Shaping a nanobody to fit an Arcobacter sensor histidine kinase

The site on this Arcobacter sensor histidine kinase posed a problem of mixed chemistry. Its strands displayed hydrophobic side chains among charged ones, so a nanobody had to cover the greasy patches while leaving nearby charges either paired or exposed to water.

Target sequence: MVLDIEADLKIYGNKNELTEAFLNIISNSKDVLKDKNEEDRLIFIKTKKLDKNRLVISFLDSGGGIDESIISKVLEPYFTTKHKSQGTGLGLTIVDKIVRERHKGIIEIYNEAFTYNQKQYIGACFSIIFDDKF

Starting nanobody: QVQLVESGGGLVQAGGSLRLSCAASGFTGSVWRMEWYRQAPGKEREGAAAISSSGHGTRYADSVKGRFTISRDNAKNTVYLQMNSLKPEDTAVYYCNVIELNVPLGIYDYWGQGTQVTVSA

Backbone model:
Amino acid sequence: MVLDIEADLKIYGNKNELTEAFLNIISNSKDVLKDKNEEDRLIFIKTKKLDKNRLVISFLDSGGGIDESIISKVLEPYFTTKHKSQGTGLGLTIVDKIVRERHKGIIEIYNEAFTYNQKQYIGACFSIIFDDKF
Amino acid sequence: QVQLVESGGGLVQAGGSLRLSCAASGFTGSVWRMEWYRQAPGKEREGAAAISSSGHGTRYADSVKGRFTISRDNAKNTVYLQMNSLKPEDTAVYYCNVIELNVPLGIYDYWGQGTQVTVSA
């Protein structure tokens, strides 16, 4: 499992809640990566402070992506695919609550194709922007 | 390289409408969020509208909500701002901002040069 976290991350908010949200995203990625070869178990976490008011955090895994038929639903209350996957559906609901309701952030989920070490992957991308002046 | 070309600004009477466009090109990563900012004379730049990568998530400043509509055409990597019921206080330079997600490489944002909108009483 490969983690690529940029330094100098500073987040304004409740540390415990934000840590819970980020760990739930990471745990979801780890669950979908369990059955892959070790070299293919990739999680990238990138951060960027765009200005004094805007911070972007993006989580990308190599887990094959989320079924397009459910991607819009994975943040809904009580949504779960537990019996069809080893996912943390309820954990993703709490991510939306922490990010959107408690920290006024926006979270988006989509599938991303990418190349790493000359090998191609598809994974789920969880991208968050905090903007306290919109 | 990366280019943002804004157009559609100009002079309009109060109550009028304008449609701004920003065509984005030269990206190697995903054109994730597209946003419109504005800066009135003597004021700090402020967000006016933002649109998600899918085009379904939008956010507006309170001062423009209900009058401005943001949209995007992902085939053209172009964002639009339809500005209706314009007021003199909407007079500003309007800037396009594009956030590129190029994970695992990085996250980048880009700014256009701005287009002037002037609303006369």

All structures and all changes in binding came from computation, not measurement. At the start, the binder's CDR1 laid W32 across target V56, E108, Y110, S127 and I129, while binder R33 and S53 made polar contacts with target E108. CDR3 stretched from target F44 to L50, and binder E35, N97 and D109 surrounded target R54. Each round mutated the working design, the best nanobody found up to that point.

1. G47S+L101N weakened predicted binding. Framework position 47 lost its faint contact with target F134, and binder A50 also left that ring. In CDR3, N101 hydrogen-bonded to target S58 and Y110, where leucine had rested against Y110. Such bonds may not repay the cost of stripping water from an amide, but neither mutation was tested alone.

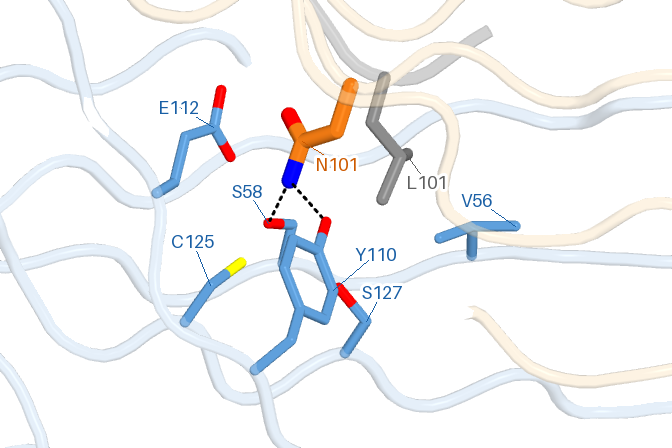
L101N is shown with the old side chain in gray, the new one in orange, and target residues including S58 and Y110 in blue. Only one of the repeated predictions is pictured each time, with dashes for its possible hydrogen bonds; the text follows the consensus of the predictions, so the two can differ.

2. G47Y+D109Y ranked far worse than the working design. The variant could not be placed reliably, so its contacts were unknown. It put a large ring at a framework glycine and removed the CDR3 carboxylate that had paired with target R54; either could have contributed.

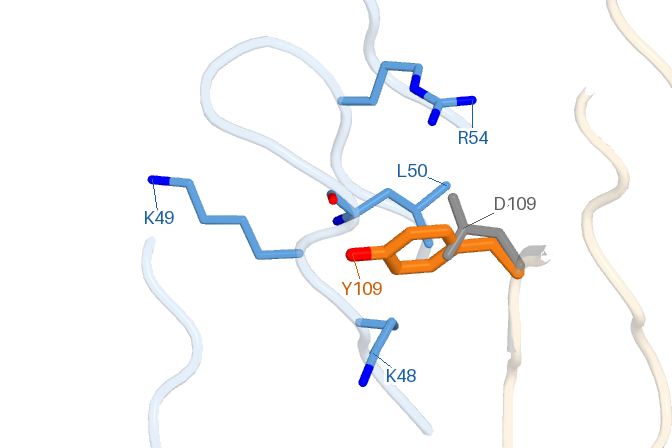
D109Y is overlaid on the earlier pose beside target K48, L50 and R54.

3. With G47D+D109Q, predicted affinity stayed about level, and the pair was not kept. Binder Q109 remained against target L50 and exchanged the R54 salt bridge for a hydrogen bond to target D51. Binder D47 met target K52 and F134 but approached the like charge of D51. Gains and losses may have cancelled.

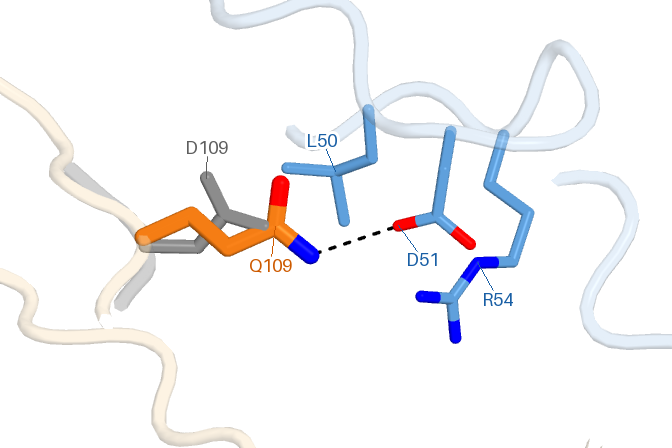
D109Q appears with target L50, D51 and R54.

4. G47M was predicted to be severely damaging. Methionine packed against target F134, which glycine had only grazed, while binder A50 lost its own contact there. The longer side chain may have displaced a better-placed neighbour, a reminder that adding a contact can cost another.

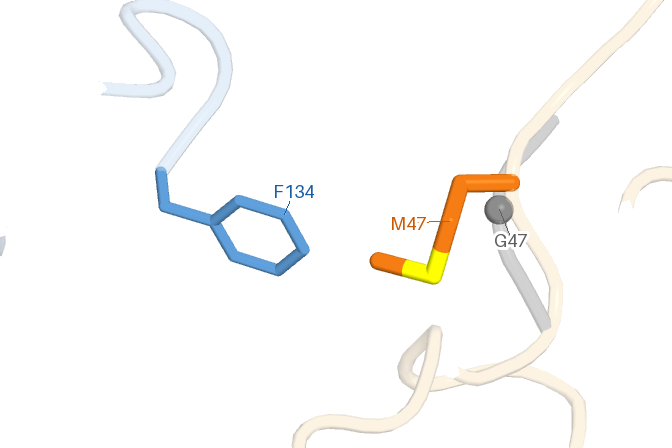
G47M is drawn beside target F134.

5. The modelled interface deteriorated with S52T+S53G. In CDR2, T52 still lay against target E108, and G53 bonded to it through the backbone, having no hydroxyl to offer. Binder R33 lost its salt bridge to that glutamate. Together, the mutations seemingly left the carboxylate less well satisfied, despite a new backbone bond from binder S54.

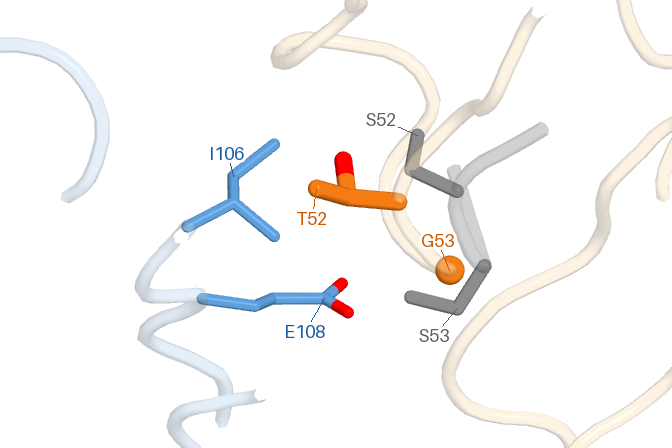
S52T+S53G is shown with target I106 and E108.

6. Predicted affinity fell with S30G. This CDR1 serine had hydrogen-bonded to target E112, whereas glycine found no lasting partner. Nearby binder W32 also lost contact with target V56 and E108. Glycine allows more backbone freedom, so it may have loosened the loop as well as removing a bond.

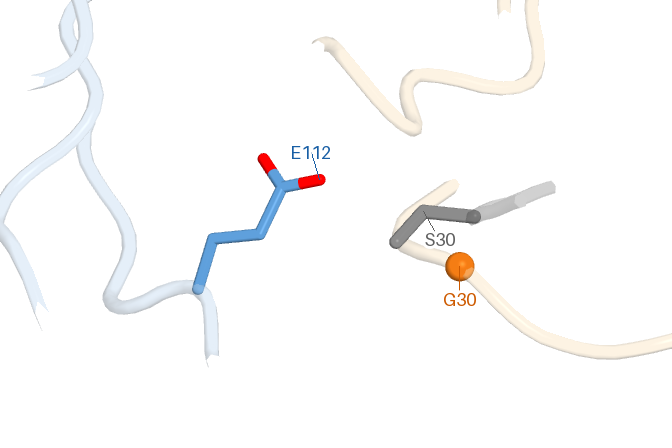
S30G appears alongside target E112.

7. G106D+I107L made predicted binding much weaker. In CDR3, the previously unengaged position 106 gained a salt bridge to target K46. Binder L107 kept target V56 and made a backbone bond to K48, but gave up isoleucine's packing along target K46, T47 and K48. CDR1 contacts were lost too, and the new charge pair apparently could not compensate.

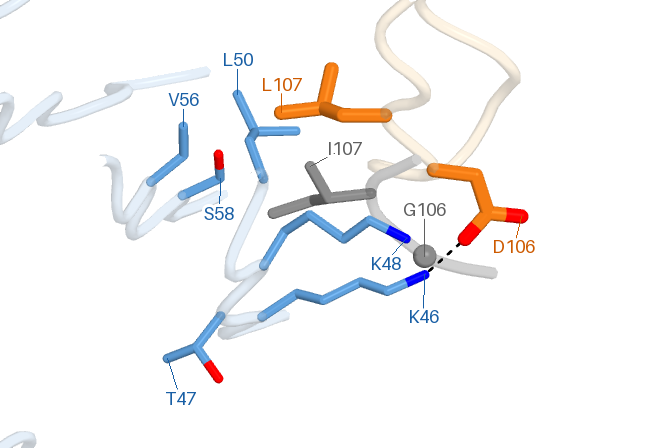
G106D+I107L is drawn with target K46, T47, K48 and V56.

8. G47L+S52T ranked far worse. No dependable model of the complex emerged, so contacts could not explain the result. The leucine did echo round 4, in which another bulky hydrophobic residue at framework position 47 had been costly by itself.

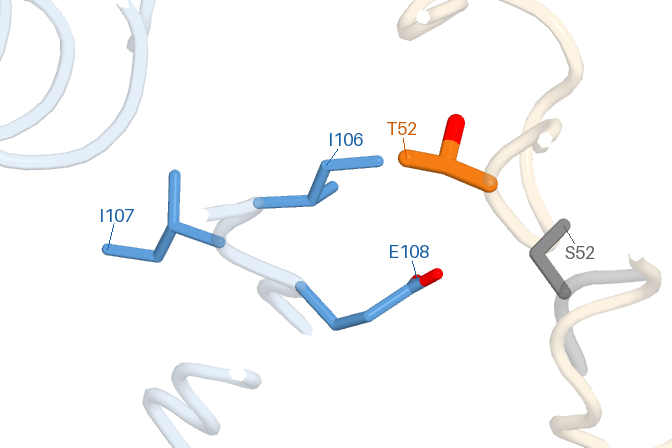
S52T is shown near target I106, I107 and E108.

9. S52R+P104W was predicted to be tolerated, without a gain that warranted keeping it. Binder R52 reached beyond target E108 to pair with D96, but also neared the positive target R100. In CDR3, W104 retained target F44 and F114, added Y116, and switched its backbone bond from target K46 to E112. Repulsion and lost CDR1 contacts may have offset the broader coverage.

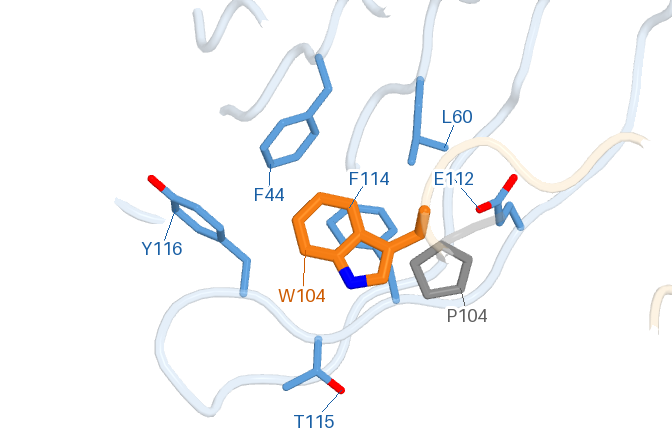
P104W appears with target F44, F114 and Y116, the old binder overlaid on the new pose.

10. A49L lowered predicted affinity. Both alanine and leucine merely brushed target F134 from this framework position, so direct contacts offered no explanation. The loss of hydrogen bonds from binder S30 and W32 suggested an indirect effect on how the nanobody sat.

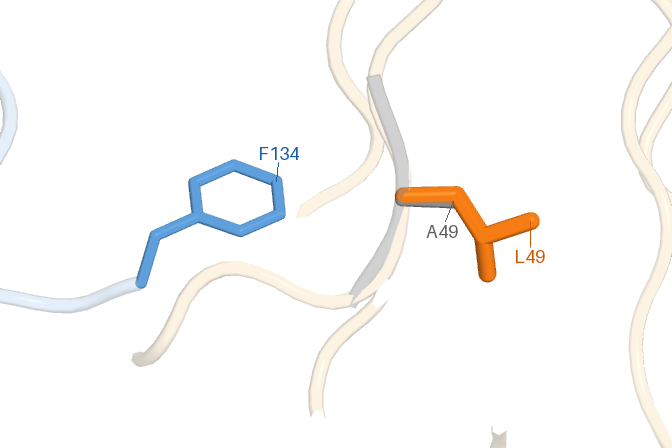
A49L is shown with target F134, the old binder superposed on the new pose.

11. Predicted binding was weaker for G106P+I107V, and the nanobody shifted on the target. Binder P106 only skimmed target K48. The shorter V107 touched target L50 and V56 but no longer lay along K46, T47 and K48. Either proline's stiffness or valine's reduced reach could have unsettled CDR3.

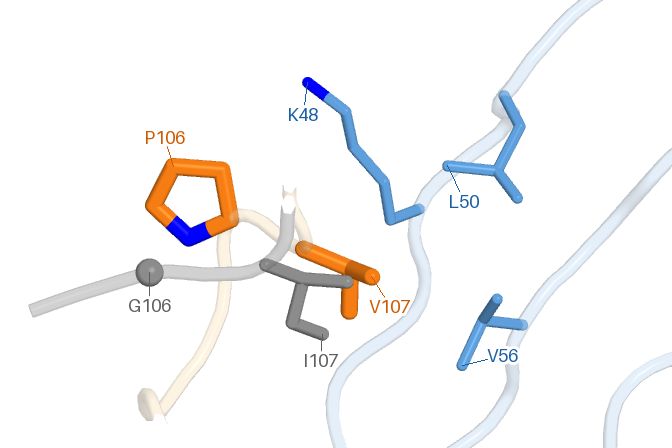
G106P+I107V is drawn with target K48, L50 and V56, the old binder placed on the new pose.

12. G106T+I107V also ranked worse, again with a displaced pose. Binder T106 made only glancing contacts, while V107 kept target V56 and bonded to K48 through its backbone. Every replacement of I107 had now lost packing along that strand, suggesting a preference for isoleucine, although binder G106 had always changed with it.

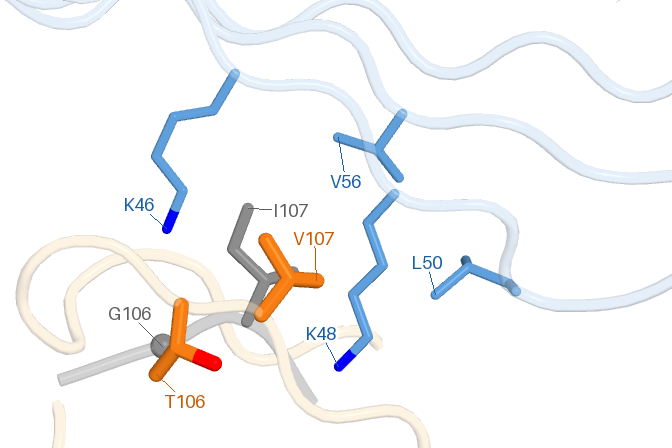
G106T+I107V appears with target K46, K48 and V56, the old binder overlaid on the new pose.

13. A48D raised predicted affinity and entered the working design. Like the alanine before it, this framework aspartate scarcely touched target F134. The differences lay elsewhere: binder R33 switched its salt bridge from target E108 to D131, and binder E35 and Y37 engaged target K133. The benefit was probably indirect, arising from rearranged polar contacts near the target's C-terminus.

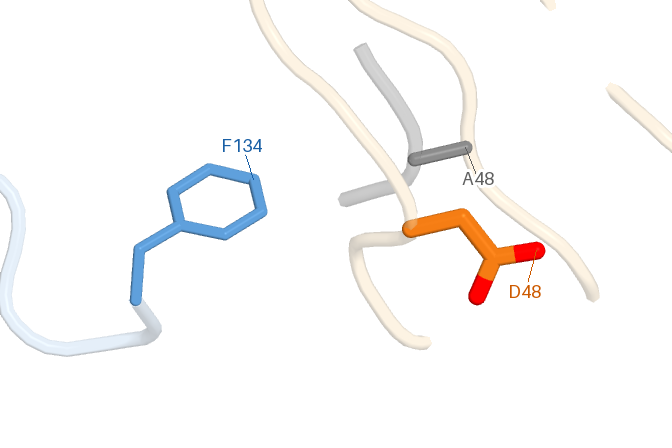
A48D is shown with target F134.

14. With N97V+L105I, the modelled interface improved over the A48D design, and both CDR3 mutations were kept. Valine gave up asparagine's hydrogen bond to target R54, while position 105 remained marginally in touch with target K46. Binder R33 moved from target D131 to D132. These contacts did not readily account for the gain.

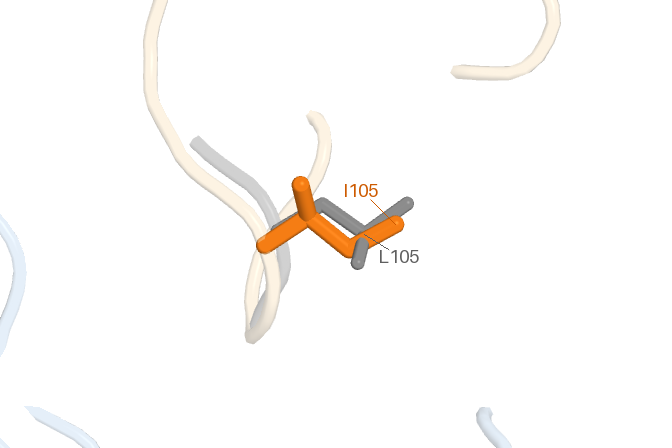
L105I is shown with no target residue near enough to draw.

15. Predicted affinity fell steeply with S53D+L101V. No trustworthy pose was obtained, leaving only the old contacts as clues. Binder S53 had hydrogen-bonded to target E108, which an aspartate would probably repel, and valine might not reach target Y110 as binder L101 had.

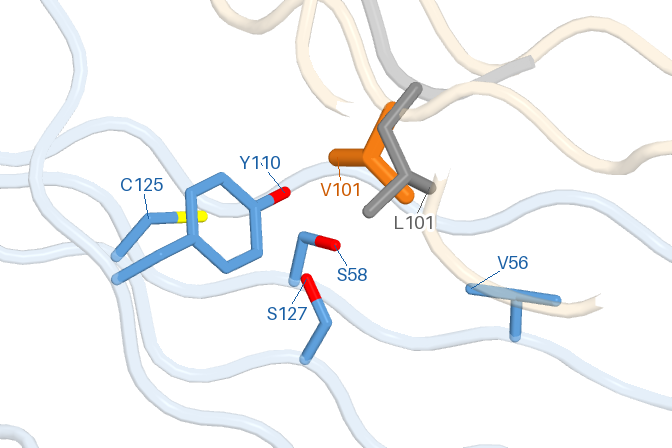
L101V is drawn with target residues including S58, Y110 and S127.

16. S52L+N102S was predicted to be highly damaging. Binder L52 rested against target E108 where serine had made a hydrogen bond, and binder S53 lost a bond to it as well. In CDR3, the formerly idle position 102 bonded to target E112. Covering a carboxylate with hydrocarbon while removing its donors plausibly outweighed that addition.

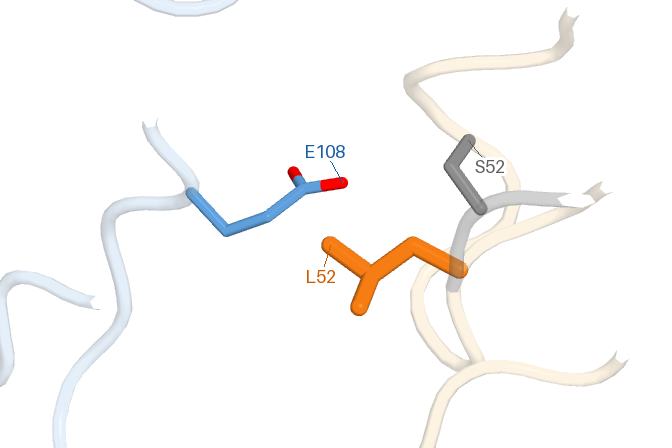
S52L appears beside target E108.

17. V103L+D109S strengthened predicted binding and was carried forward. In CDR3, the longer L103 kept target K46 and L60 and also reached S58. Binder S109 surrendered aspartate's salt bridge, by then made with target K48, and most of its contact with L50. Binder R33 and R59 moved from target D132 to D131. Fuller packing or rearranged charges may have helped, but the mutations' shares were not separated.

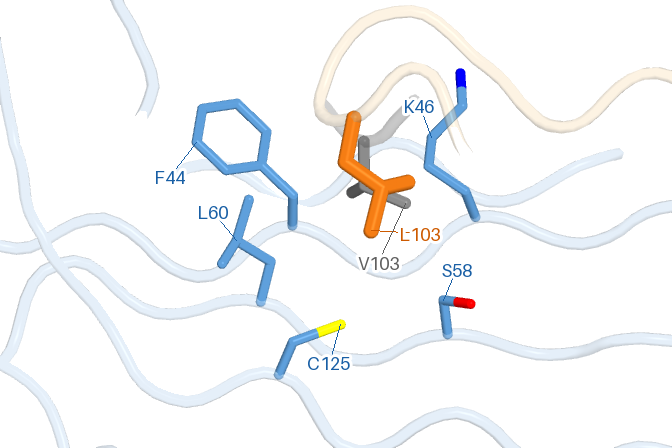
V103L is shown among target F44, K46, S58 and L60.

The best design carried A48D+N97V+V103L+L105I+D109S. It ranked far better than the starting nanobody, and its interface was modelled with confidence.

Final nanobody: QVQLVESGGGLVQAGGSLRLSCAASGFTGSVWRMEWYRQAPGKEREGDAAISSSGHGTRYADSVKGRFTISRDNAKNTVYLQMNSLKPEDTAVYYCVVIELNLPIGIYSYWGQGTQVTVSA

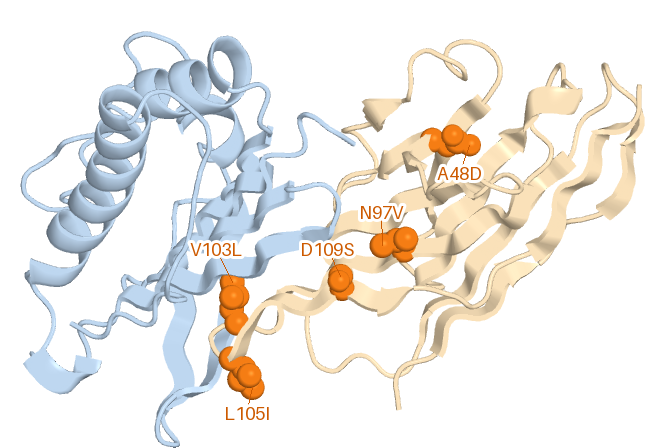
The whole final complex is shown with the target in pale blue, the binder in pale orange and the mutated side chains as orange spheres.

The predictions favored a binder that spread hydrophobic side chains across the strands. Its aromatic W32 covered target V56 and I129. In CDR3, I99 met target L50, L101 met target Y110, L103 met target L60, P104 met target F44 and F114, and I107 followed target K46 to K48. Around this core, they favored matched polar partners: small hydroxyl groups at binder positions 52 and 53 near target E108, binder E35 opposite target R54, and binder R33 and R59 opposite target D131. Aspartate suited framework position 48, apparently indirectly, whereas the polar contacts of binder N97 and D109 were dispensable in the combinations tried.

The predictions disfavored bulky hydrophobic residues at binder positions 47 and 49, near target F134, and glycine at position 30. Less certainly, because the mutations came in pairs, they also argued against replacing binder G106 and I107, shortening L101, or setting an acid or a leucine from CDR2 against target E108.